# Changes to an antibody Fv against a bacterial response regulator

Target, a bacterial response regulator (possibly one domain of it): MAEPTVLVVDDSPTVRKIVQMTLQREHIRVITVGDGLSALTSVADEMPAVILLDIQLPRMDGYQICQIIRKNLQFRQIPIIMLSGKDGLFDKMRGRLAGSTEYLTKPFDSVELVQTVKKHLANWQERVPSQQEGARHRLRYRG

Starting Fv, numbered sequentially along each chain: VH: EVQLVESGGGLVQPGKSLKLSCEASGFDFSRNLMHWVRQAPGRGLESVAYILGDGSQIKYADAVKGRFTVSRDNAKNLLFLQMNILKSEDTAMYYCARFHLIKSYWGQGTMVTVSS VL: DIQMTQSPSSLPASLGDRVTINCQASQDIGNFLNWYQQKPGKAPKLLIYYASYLVDGVPSRFSGSGSGRDSSFTISSLESEDIGSYYCQQNDGDSYTFGPGTKLEIK

Here is the predicted structure of the unmutated complex.
Amino acid sequence: MAEPTVLVVDDSPTVRKIVQMTLQREHIRVITVGDGLSALTSVADEMPAVILLDIQLPRMDGYQICQIIRKNLQFRQIPIIMLSGKDGLFDKMRGRLAGSTEYLTKPFDSVELVQTVKKHLANWQERVPSQQEGARHRLRYRG
Amino acid sequence: EVQLVESGGGLVQPGKSLKLSCEASGFDFSRNLMHWVRQAPGRGLESVAYILGDGSQIKYADAVKGRFTVSRDNAKNLLFLQMNILKSEDTAMYYCARFHLIKSYWGQGTMVTVSS
Amino acid sequence: DIQMTQSPSSLPASLGDRVTINCQASQDIGNFLNWYQQKPGKAPKLLIYYASYLVDGVPSRFSGSGSGRDSSFTISSLESEDIGSYYCQQNDGDSYTFGPGTKLEIK
């Protein structure tokens, strides 16, 4: 069974390093990228269990990335946690319209970050409908 | 390196059947939605069918519903298109494709000619 | 199902010209529109996704714009390597529909 991966999308190398180190101490596999093209490439190549997505990114912003993921049949169920520099009502409303799952405000409390990520990782096994055993499991029970 | 290789095309009479195959490598085939797309000579691209990685959702173009069946063998990394009751308008190059969020991968195609 | 149209169907142009290809959907598809290039004898290649974003490695002379029902594709200065056919494709929701294509020929 594949190991769940967290994808971190933030154009700040410092934020990427801090989040990566924090999650790695919890034995969580992490991939970090700095822009929207790399984010969409990683989503399609890695099929992450959870995405941490900065709103302010060069060229393609976090809302547009979220919309693209939510429209895709293969990826629309991946939890997306938006990373915001402000805890504003308009930012939260726009995130929900784009299809985000939750918000975290920067700078992060490391405990809050880990708890939020682990909450969505805990649901990962239930969200993977195409586990290789599904078809063979049905055949065994019926045949 | 992602590779998609179609096979099974050929000349066939109207009303007959043909089965196409696509062998995939270089990616986790079992997790990926796969497509069949065709192109009649001198004409445009037409989506034929797609199938989700686990086979749980399948969609066909109206022109082929009831005649074509898409399937996959994830243990062997194979995608199939069973074409029954072939018509002259099914004459086309048939491509196996994977539509990524920001990339597309296509095979070289296999030619199907339906002619009396 | 969403129907797609393209204009023109054939486009002869000279090197250095600015060329524009138009695409129309039968319903509002937002920005869920891609542009493909197909060179003679080759499989199609994705150039533009989400209406206006270039795939990595695609030259900056290519651009896309529009949303909703109307989108366009532009080559700012035509080069000889741009010969081929161009297709829009909608990917709004659970269907994938190509336009009928535009054949680009250099005079």
């Amino acid at each position: 069974m594949a190991e769940p991966t967290v994808l971190v999308v933030d154009d700040s190398p410092t934020v990427r390093k801090i989040v990566q180190m924090t999650l790695q101490r919890e034995h969580i596999r992490v991939i970090t990228v700095g822009d929207g093209l790399s984010a969409l490439t990683s989503v399609a190549d890695e099929m992450p269990a959870v995405i941490l997505l900065d709103i302010q990114l060069p060229r393609m912003d976090g809302y547009q990335i979220c919309q693209i993921i939510r429209k895709n049949l293969q990826f629309r169920q991946i939890p997306i946690i938006m990373l915001s520099g402000k805890d504003g009502l308009f930012d939260k409303m726009r995130g929900r319209l784009a299809g985000s799952t939750e918000y975290l405000t920067k700078p992060f409390d490391s405990v809050e970050l880990v708890q939020t990520v682990k909450k969505h990782l805990a649901n990962w096994q239930e969200r993977v409908p195409s586990q290789q055993e599904g078809a063979r499991h049905r055949l065994r029970y019926r045949g | 390196e992602v590779q998609l290789v179609e096979s099974g095309g050929g000349l066939v009479q109207p009303g007959k059947s043909l089965k196409l195959s696509c062998e995939a490598s270089g990616f986790d085939f079992s997790r990926n939605l796969m497509h069949w797309v065709r192109q009649a000579p001198g004409r445009g691209l037409e989506s034929v069918a797609y199938i989700l990685g686990d086979g749980s959702q399948i969609k066909y173009a109206d022109a082929v519903k009831g005649r074509f069946t898409v399937s996959r063998d994830n243990a062997k990394n194979l995608l199939f298109l069973q074409m029954n009751i072939l018509k002259s308008e099914d004459t086309a190059m048939y491509y196996c494709a994977r539509f990524h969020l920001i990339k597309s991968y296509w095979g070289q195609g296999t030619m199907v000619t339906v002619s009396s | 199902d969403i129907q797609m149209t393209q204009s023109p169907s054939s486009l002869p142009a000279s090197l250095g010209d600015r060329v524009t290809i138009n695409c129309q959907a039968s319903q509002d598809i937002g920005n869920f529109l891609n542009w493909y290039q197909q060179k003679p004898g080759k499989a199609p290649k994705l150039l533009i996704y989400y209406a206006s974003y270039l795939v990595d490695g695609v030259p900056s002379r290519f651009s896309g714009s529009g949303s909703g029902r109307d989108s366009s594709f532009t080559i700012s200065s035509l080069e000889s390597e741009d010969i081929g056919s161009y297709y829009c494709q909608q990917n709004d929701g659970d269907s994938y529909t190509f336009g009928p294509g535009t054949k680009l020929e250099i005079k």

All structures and binding outcomes described here were computed, and none was measured.

## 1. Light-chain F32E + Y49F + D94M

Light-chain F32E + Y49F + D94M left predicted binding about the same. E32 kept only target K71 of the Q67, I68 and K71 patch that the phenylalanine had covered, and M94 gave up the salt bridge to target R76. Framework F49 still touched target M60 and added L37 and L40, so its extra nonpolar contact may have offset the losses. The starting design remained the template.

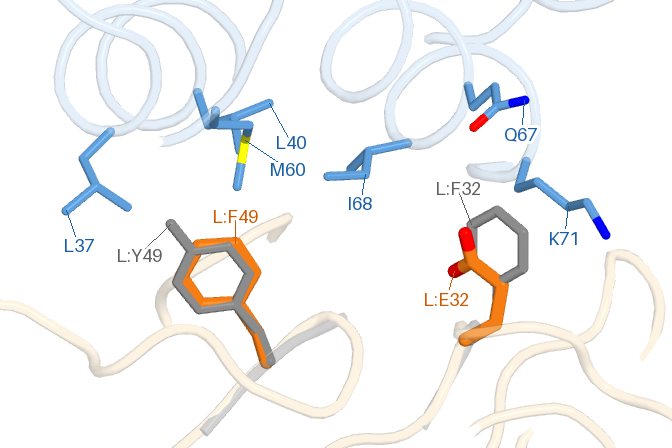
Light-chain Y49F and F32E, old side chains in gray and new in orange, with target L37, L40, M60, Q67, I68 and K71 in blue. In every panel, a dashed line is a polar contact in that particular model; only those that persist from model to model count as bonds in the text.

## 2. Heavy-chain L101A + light-chain Y53N + D56L

Computed binding went down sharply with heavy-chain L101A + light-chain Y53N + D56L. In the template, heavy-chain L101 sat among target L40, V43, A44, N72 and F75. Light-chain Y53 touched target M60 and hydrogen-bonded to Q64, while light-chain D56 met target L37. The mutant could not be placed reliably. Lost hydrophobic bulk was a plausible cause, though no single change could be blamed.

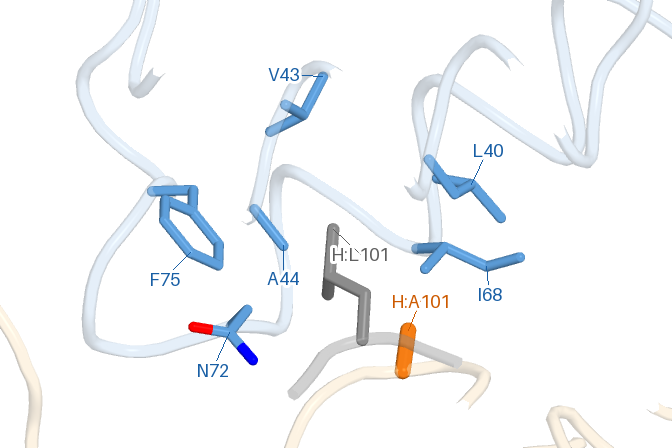
Heavy-chain L101A laid onto the template's pose, with target L40, V43, A44, I68, N72 and F75.

## 3. Heavy-chain L33H

Heavy-chain L33H, in CDR-H1, made little difference to the modelled interaction and was not kept. Histidine lay against target L73 and Q74, as leucine had. The position lost its backbone hydrogen bond to Q74, but heavy-chain R31 and N32 formed new bonds to that glutamine, which may have compensated.

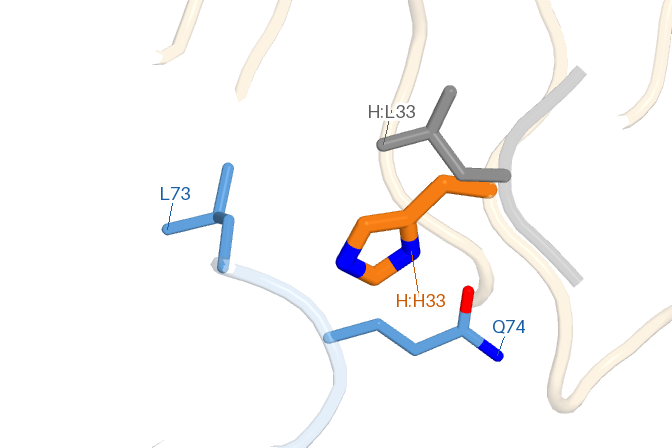
Heavy-chain L33H beside target L73 and Q74.

## 4. Heavy-chain K103R

Predicted binding was improved by heavy-chain K103R, in CDR-H3. Lysine and arginine both carry a positive charge, and each only grazed target T41, so the contacts did not explain the gain. This mutant became the template.

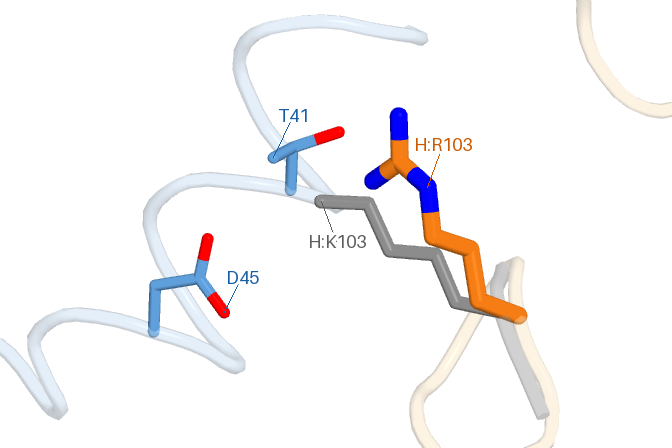
Heavy-chain K103R with target T41 and D45.

## 5. Heavy-chain L33N + light-chain F32Y + Y96A

The modelled interaction got much weaker with heavy-chain L33N + light-chain F32Y + Y96A. Heavy-chain L33 had rested on target L73 and Q74, and light-chain F32 on target Q67, I68 and K71, while light-chain Y96 had just brushed target N72. The mutant made two nonpolar contact residues more polar and removed a large ring from CDR-L3. It gave no trustworthy bound structure, and these effects could not be separated.

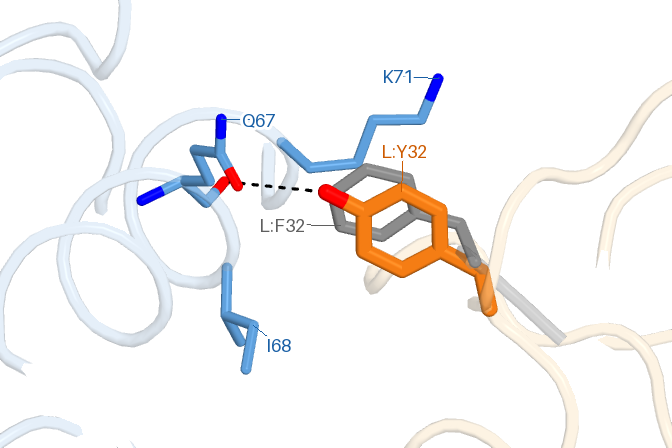
Light-chain F32Y with target Q67, I68 and K71.

## 6. Heavy-chain G55F + R103I + light-chain Y50T

Heavy-chain G55F + R103I + light-chain Y50T reduced predicted binding. Heavy-chain F55 found new contact with target G134 and A135, and heavy-chain I103 only skimmed target A44 and D45. Light-chain T50 kept target I68 but lost the tyrosine's contact with Q64 and hydrogen bond to Q67. The Fv shifted, and hydrogen bonds to target D45 and Q64 also disappeared. Together these losses probably outweighed the added contact.

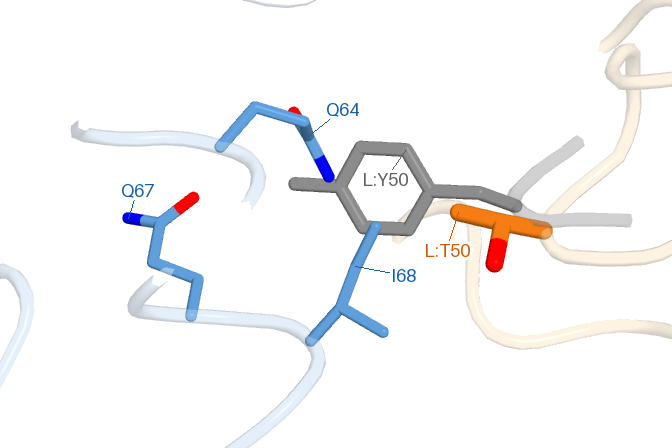
Light-chain Y50T with target Q64, Q67 and I68.

## 7. Light-chain Y50A

With light-chain Y50A alone, computed binding went down steeply. The CDR-L2 tyrosine had spanned target Q64, Q67 and I68 along one helix, whereas alanine reached only I68. The Fv moved, light-chain F32 came off target I68, and light-chain Y53 lost its hydrogen bond to target Q64. Both mutants with a small residue here shifted, suggesting that the ring helped seat its neighbors.

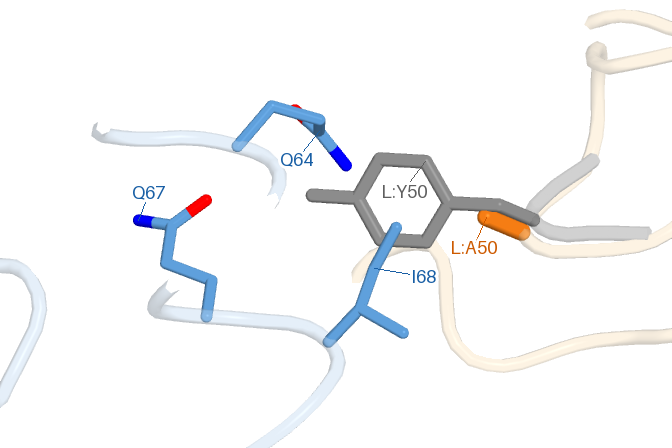
Light-chain Y50A beside target Q64, Q67 and I68.

## 8. Heavy-chain G55V + I102Y + light-chain D94E

Heavy-chain G55V + I102Y + light-chain D94E was expected to hurt binding badly. Heavy-chain I102 had lain against target L37, L40 and T41; tyrosine gained a hydrogen bond to T41 but lost L37. Light-chain E94 kept the negative charge without keeping the salt bridge to target R76, and heavy-chain position 55 still made no lasting contact. The Fv shifted and lost hydrogen bonds to target D45 and Q64. The larger side chains may have fitted poorly, but none was tested alone.

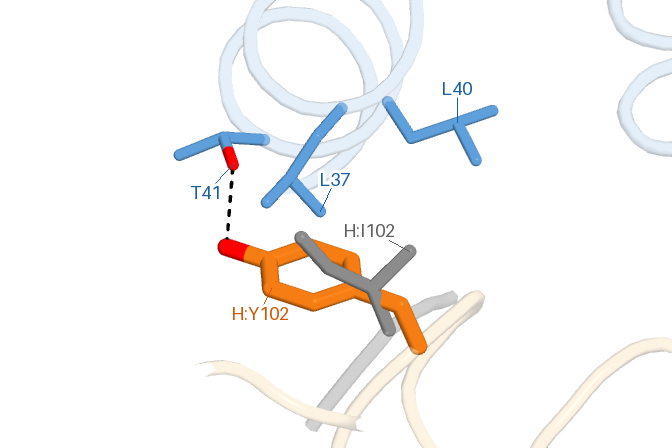
Heavy-chain I102Y with target L37, L40 and T41.

## 9. Heavy-chain L33V + S56A + light-chain F32R

Predicted binding was essentially unchanged by heavy-chain L33V + S56A + light-chain F32R. Heavy-chain V33 still touched target L73 and Q74, and position 56 stayed out of contact. Light-chain R32 covered target Q67, I68 and K71, its long side chain apparently standing in for the ring. As the Fv shifted, target D45 traded a hydrogen bond from heavy-chain H100 for a salt bridge with heavy-chain R103. The template remained mutant 4.

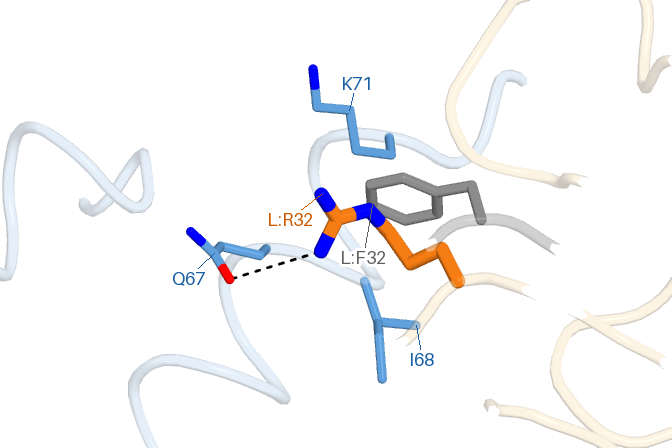
Light-chain F32R with target Q67, I68 and K71.

## 10. Light-chain N31F

Computed binding went up with light-chain N31F, in CDR-L1. Asparagine had made no stable contact, whereas phenylalanine lay across target Q64, Q67 and I68. Light-chain Y53 gained packing against target Q64, while light-chain Y50 gave up its own contact there and its hydrogen bond to target Q67. Covering this helix face with a nonpolar ring seemed to be worth more than that bond. The change joined heavy-chain K103R in the template.

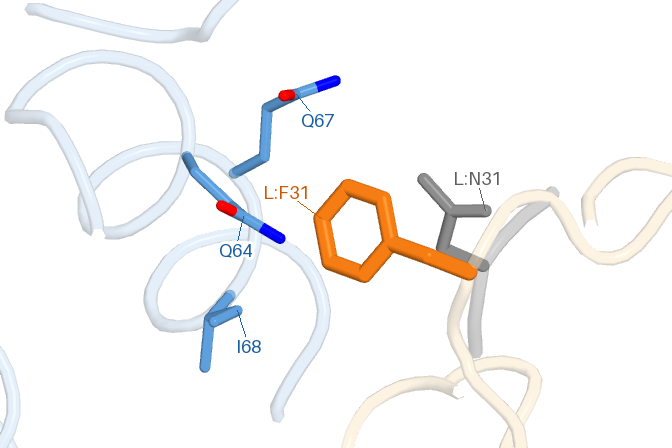
Light-chain N31F with target Q64, Q67 and I68.

## 11. Heavy-chain H100S + light-chain Y53W + D92Y

The modelled interaction got stronger with heavy-chain H100S + light-chain Y53W + D92Y. Light-chain W53 lay against target R59 and M60, where tyrosine had touched M60 and hydrogen-bonded to Q64. Light-chain Y92 rested against target K71, which the template's aspartate had hardly reached. Heavy-chain S100 only grazed target A44, losing the histidine's packing on T41 and A44 and its hydrogen bond to D45.

Aromatic rings can lie well along arginine and lysine side chains, which may explain the net gain, but no change was isolated. All three entered the template.

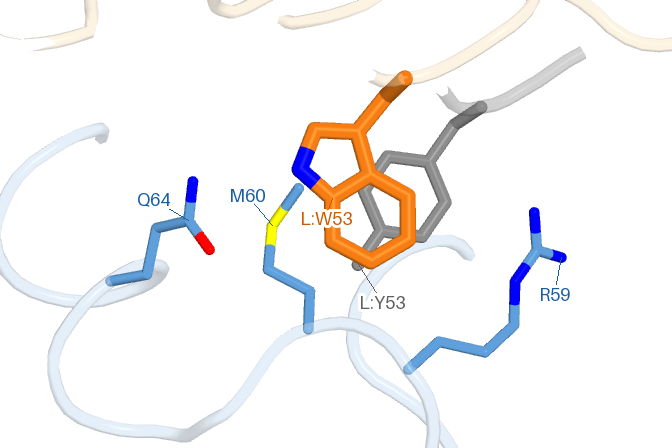
Light-chain Y53W with target R59, M60 and Q64.

## 12. Heavy-chain F99L

Heavy-chain F99L, in CDR-H3, reduced predicted binding. Phenylalanine had only brushed target Q74, and leucine made no persistent contact. Nearby heavy-chain residues gained contacts with target A44 and Q74, but light-chain F31 came away from target Q64, Q67 and I68. The F99 ring may therefore have acted indirectly, by supporting the arrangement of the loops.

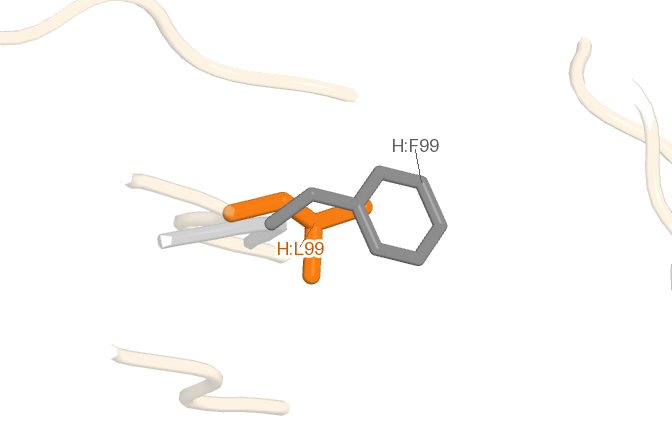
Heavy-chain F99L, with no target residue close enough to be drawn.

## 13. Light-chain F32H

Light-chain F32H made the modelled interaction far weaker. Histidine kept target Q67 and K71 but lost I68. Light-chain F31 also left target Q64, and heavy-chain L52 and Q57 left target L73, although some contacts formed elsewhere. Neither polarity nor the loss of I68 fully explained the result, since glutamate had also lost I68 in mutant 1 with no net cost. Tolerance here may have depended on the accompanying changes or on neighbors such as light-chain F31.

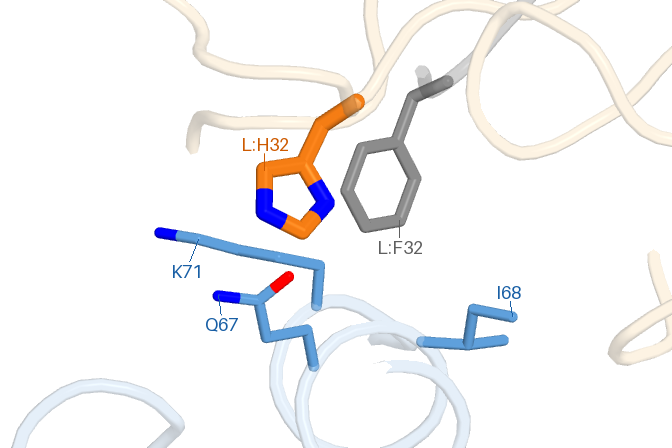
Light-chain F32H beside target Q67, I68 and K71.

## 14. Heavy-chain L52M

Computed binding held about steady with heavy-chain L52M, in CDR-H2. Methionine met target L73 just as leucine had, consistent with one medium-sized hydrophobic side chain serving as well as another. The template kept its leucine.

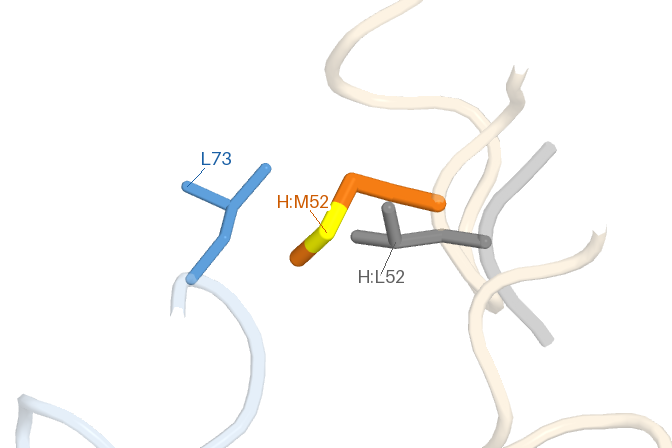
Heavy-chain L52M with target L73.

## 15. Heavy-chain L101N

Predicted binding was greatly reduced by heavy-chain L101N. Leucine had nestled among target L40, V43, N72 and F75. Asparagine still touched L40 and F75 and made hydrogen bonds to N72 and the L40 backbone, but it lost V43. The two residues are similar in size, so the likely problem was burying a polar amide in a mostly hydrophobic pocket, at a cost the new bonds did not repay.

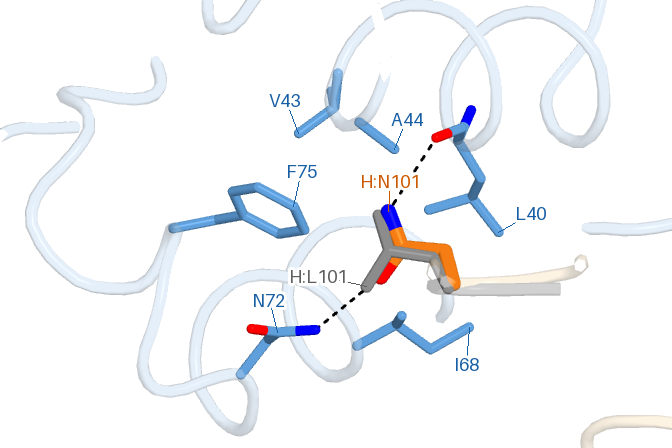
Heavy-chain L101N with target L40, V43, A44, I68, N72 and F75.

## 16. Light-chain F31Y

Light-chain F31Y was expected to hurt binding. Phenylalanine had covered target Q64, Q67 and I68, but tyrosine held no consistent contact. Light-chain Y50 regained its contact with target Q64 and hydrogen bond to Q67, as when position 31 was asparagine. The added hydroxyl may have kept the ring from settling against the helix.

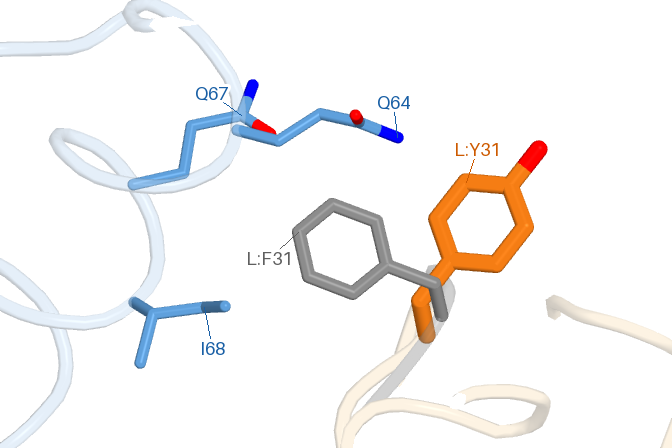
Light-chain F31Y beside target Q64, Q67 and I68.

## Final design

Mutant 11 was the best design overall, with predicted binding much improved over the start and a confidently modelled interface. It carried heavy-chain H100S + K103R and light-chain N31F + Y53W + D92Y.

Final sequence: VH: EVQLVESGGGLVQPGKSLKLSCEASGFDFSRNLMHWVRQAPGRGLESVAYILGDGSQIKYADAVKGRFTVSRDNAKNLLFLQMNILKSEDTAMYYCARFSLIRSYWGQGTMVTVSS VL: DIQMTQSPSSLPASLGDRVTINCQASQDIGFFLNWYQQKPGKAPKLLIYYASWLVDGVPSRFSGSGSGRDSSFTISSLESEDIGSYYCQQNYGDSYTFGPGTKLEIK

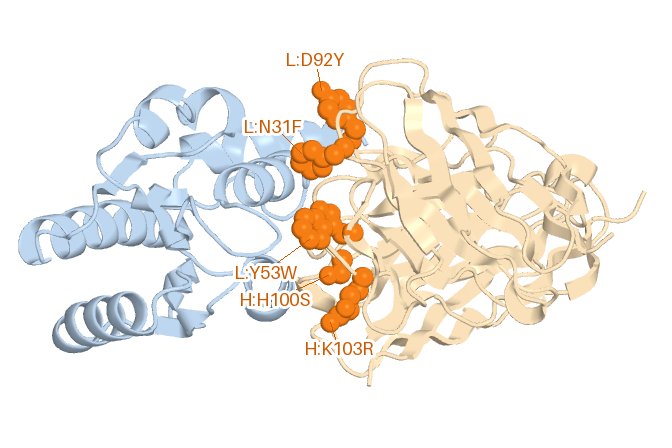
The whole final complex, with the target in pale blue, the binder in pale orange and side chains that differ from the start as orange spheres.

## What this target wants from a binder

The predictions favored a hydrophobic CDR-H3 anchor, with heavy-chain L101 among target L40, V43, N72 and F75, and heavy-chain I102 beside it on target L40. They also favored light-chain aromatics along the target helix from Q64 to K71: phenylalanine at 31 and 32, and tyrosine at 50. Light-chain W53 on target R59 and M60 and light-chain Y92 on target K71 were favored as a set with heavy-chain S100. Arginine was preferred to lysine at heavy-chain 103, for no evident structural reason.

The contacts around target L73 and Q74 were more forgiving. Heavy-chain 33 accepted histidine, or valine alongside other changes, and heavy-chain 52 accepted methionine. Of the residues tried at light-chain 94, only aspartate formed the salt bridge to target R76, though one mutant lost it without a net penalty.

The predictions argued against asparagine at heavy-chain 101, leucine at heavy-chain 99, a small residue at light-chain 50, tyrosine at light-chain 31 and histidine at light-chain 32. Heavy-chain L101A and I102Y were also suspect, but appeared only with other changes. Overall, well-placed nonpolar and aromatic packing tended to do more for computed binding than extra hydrogen bonds.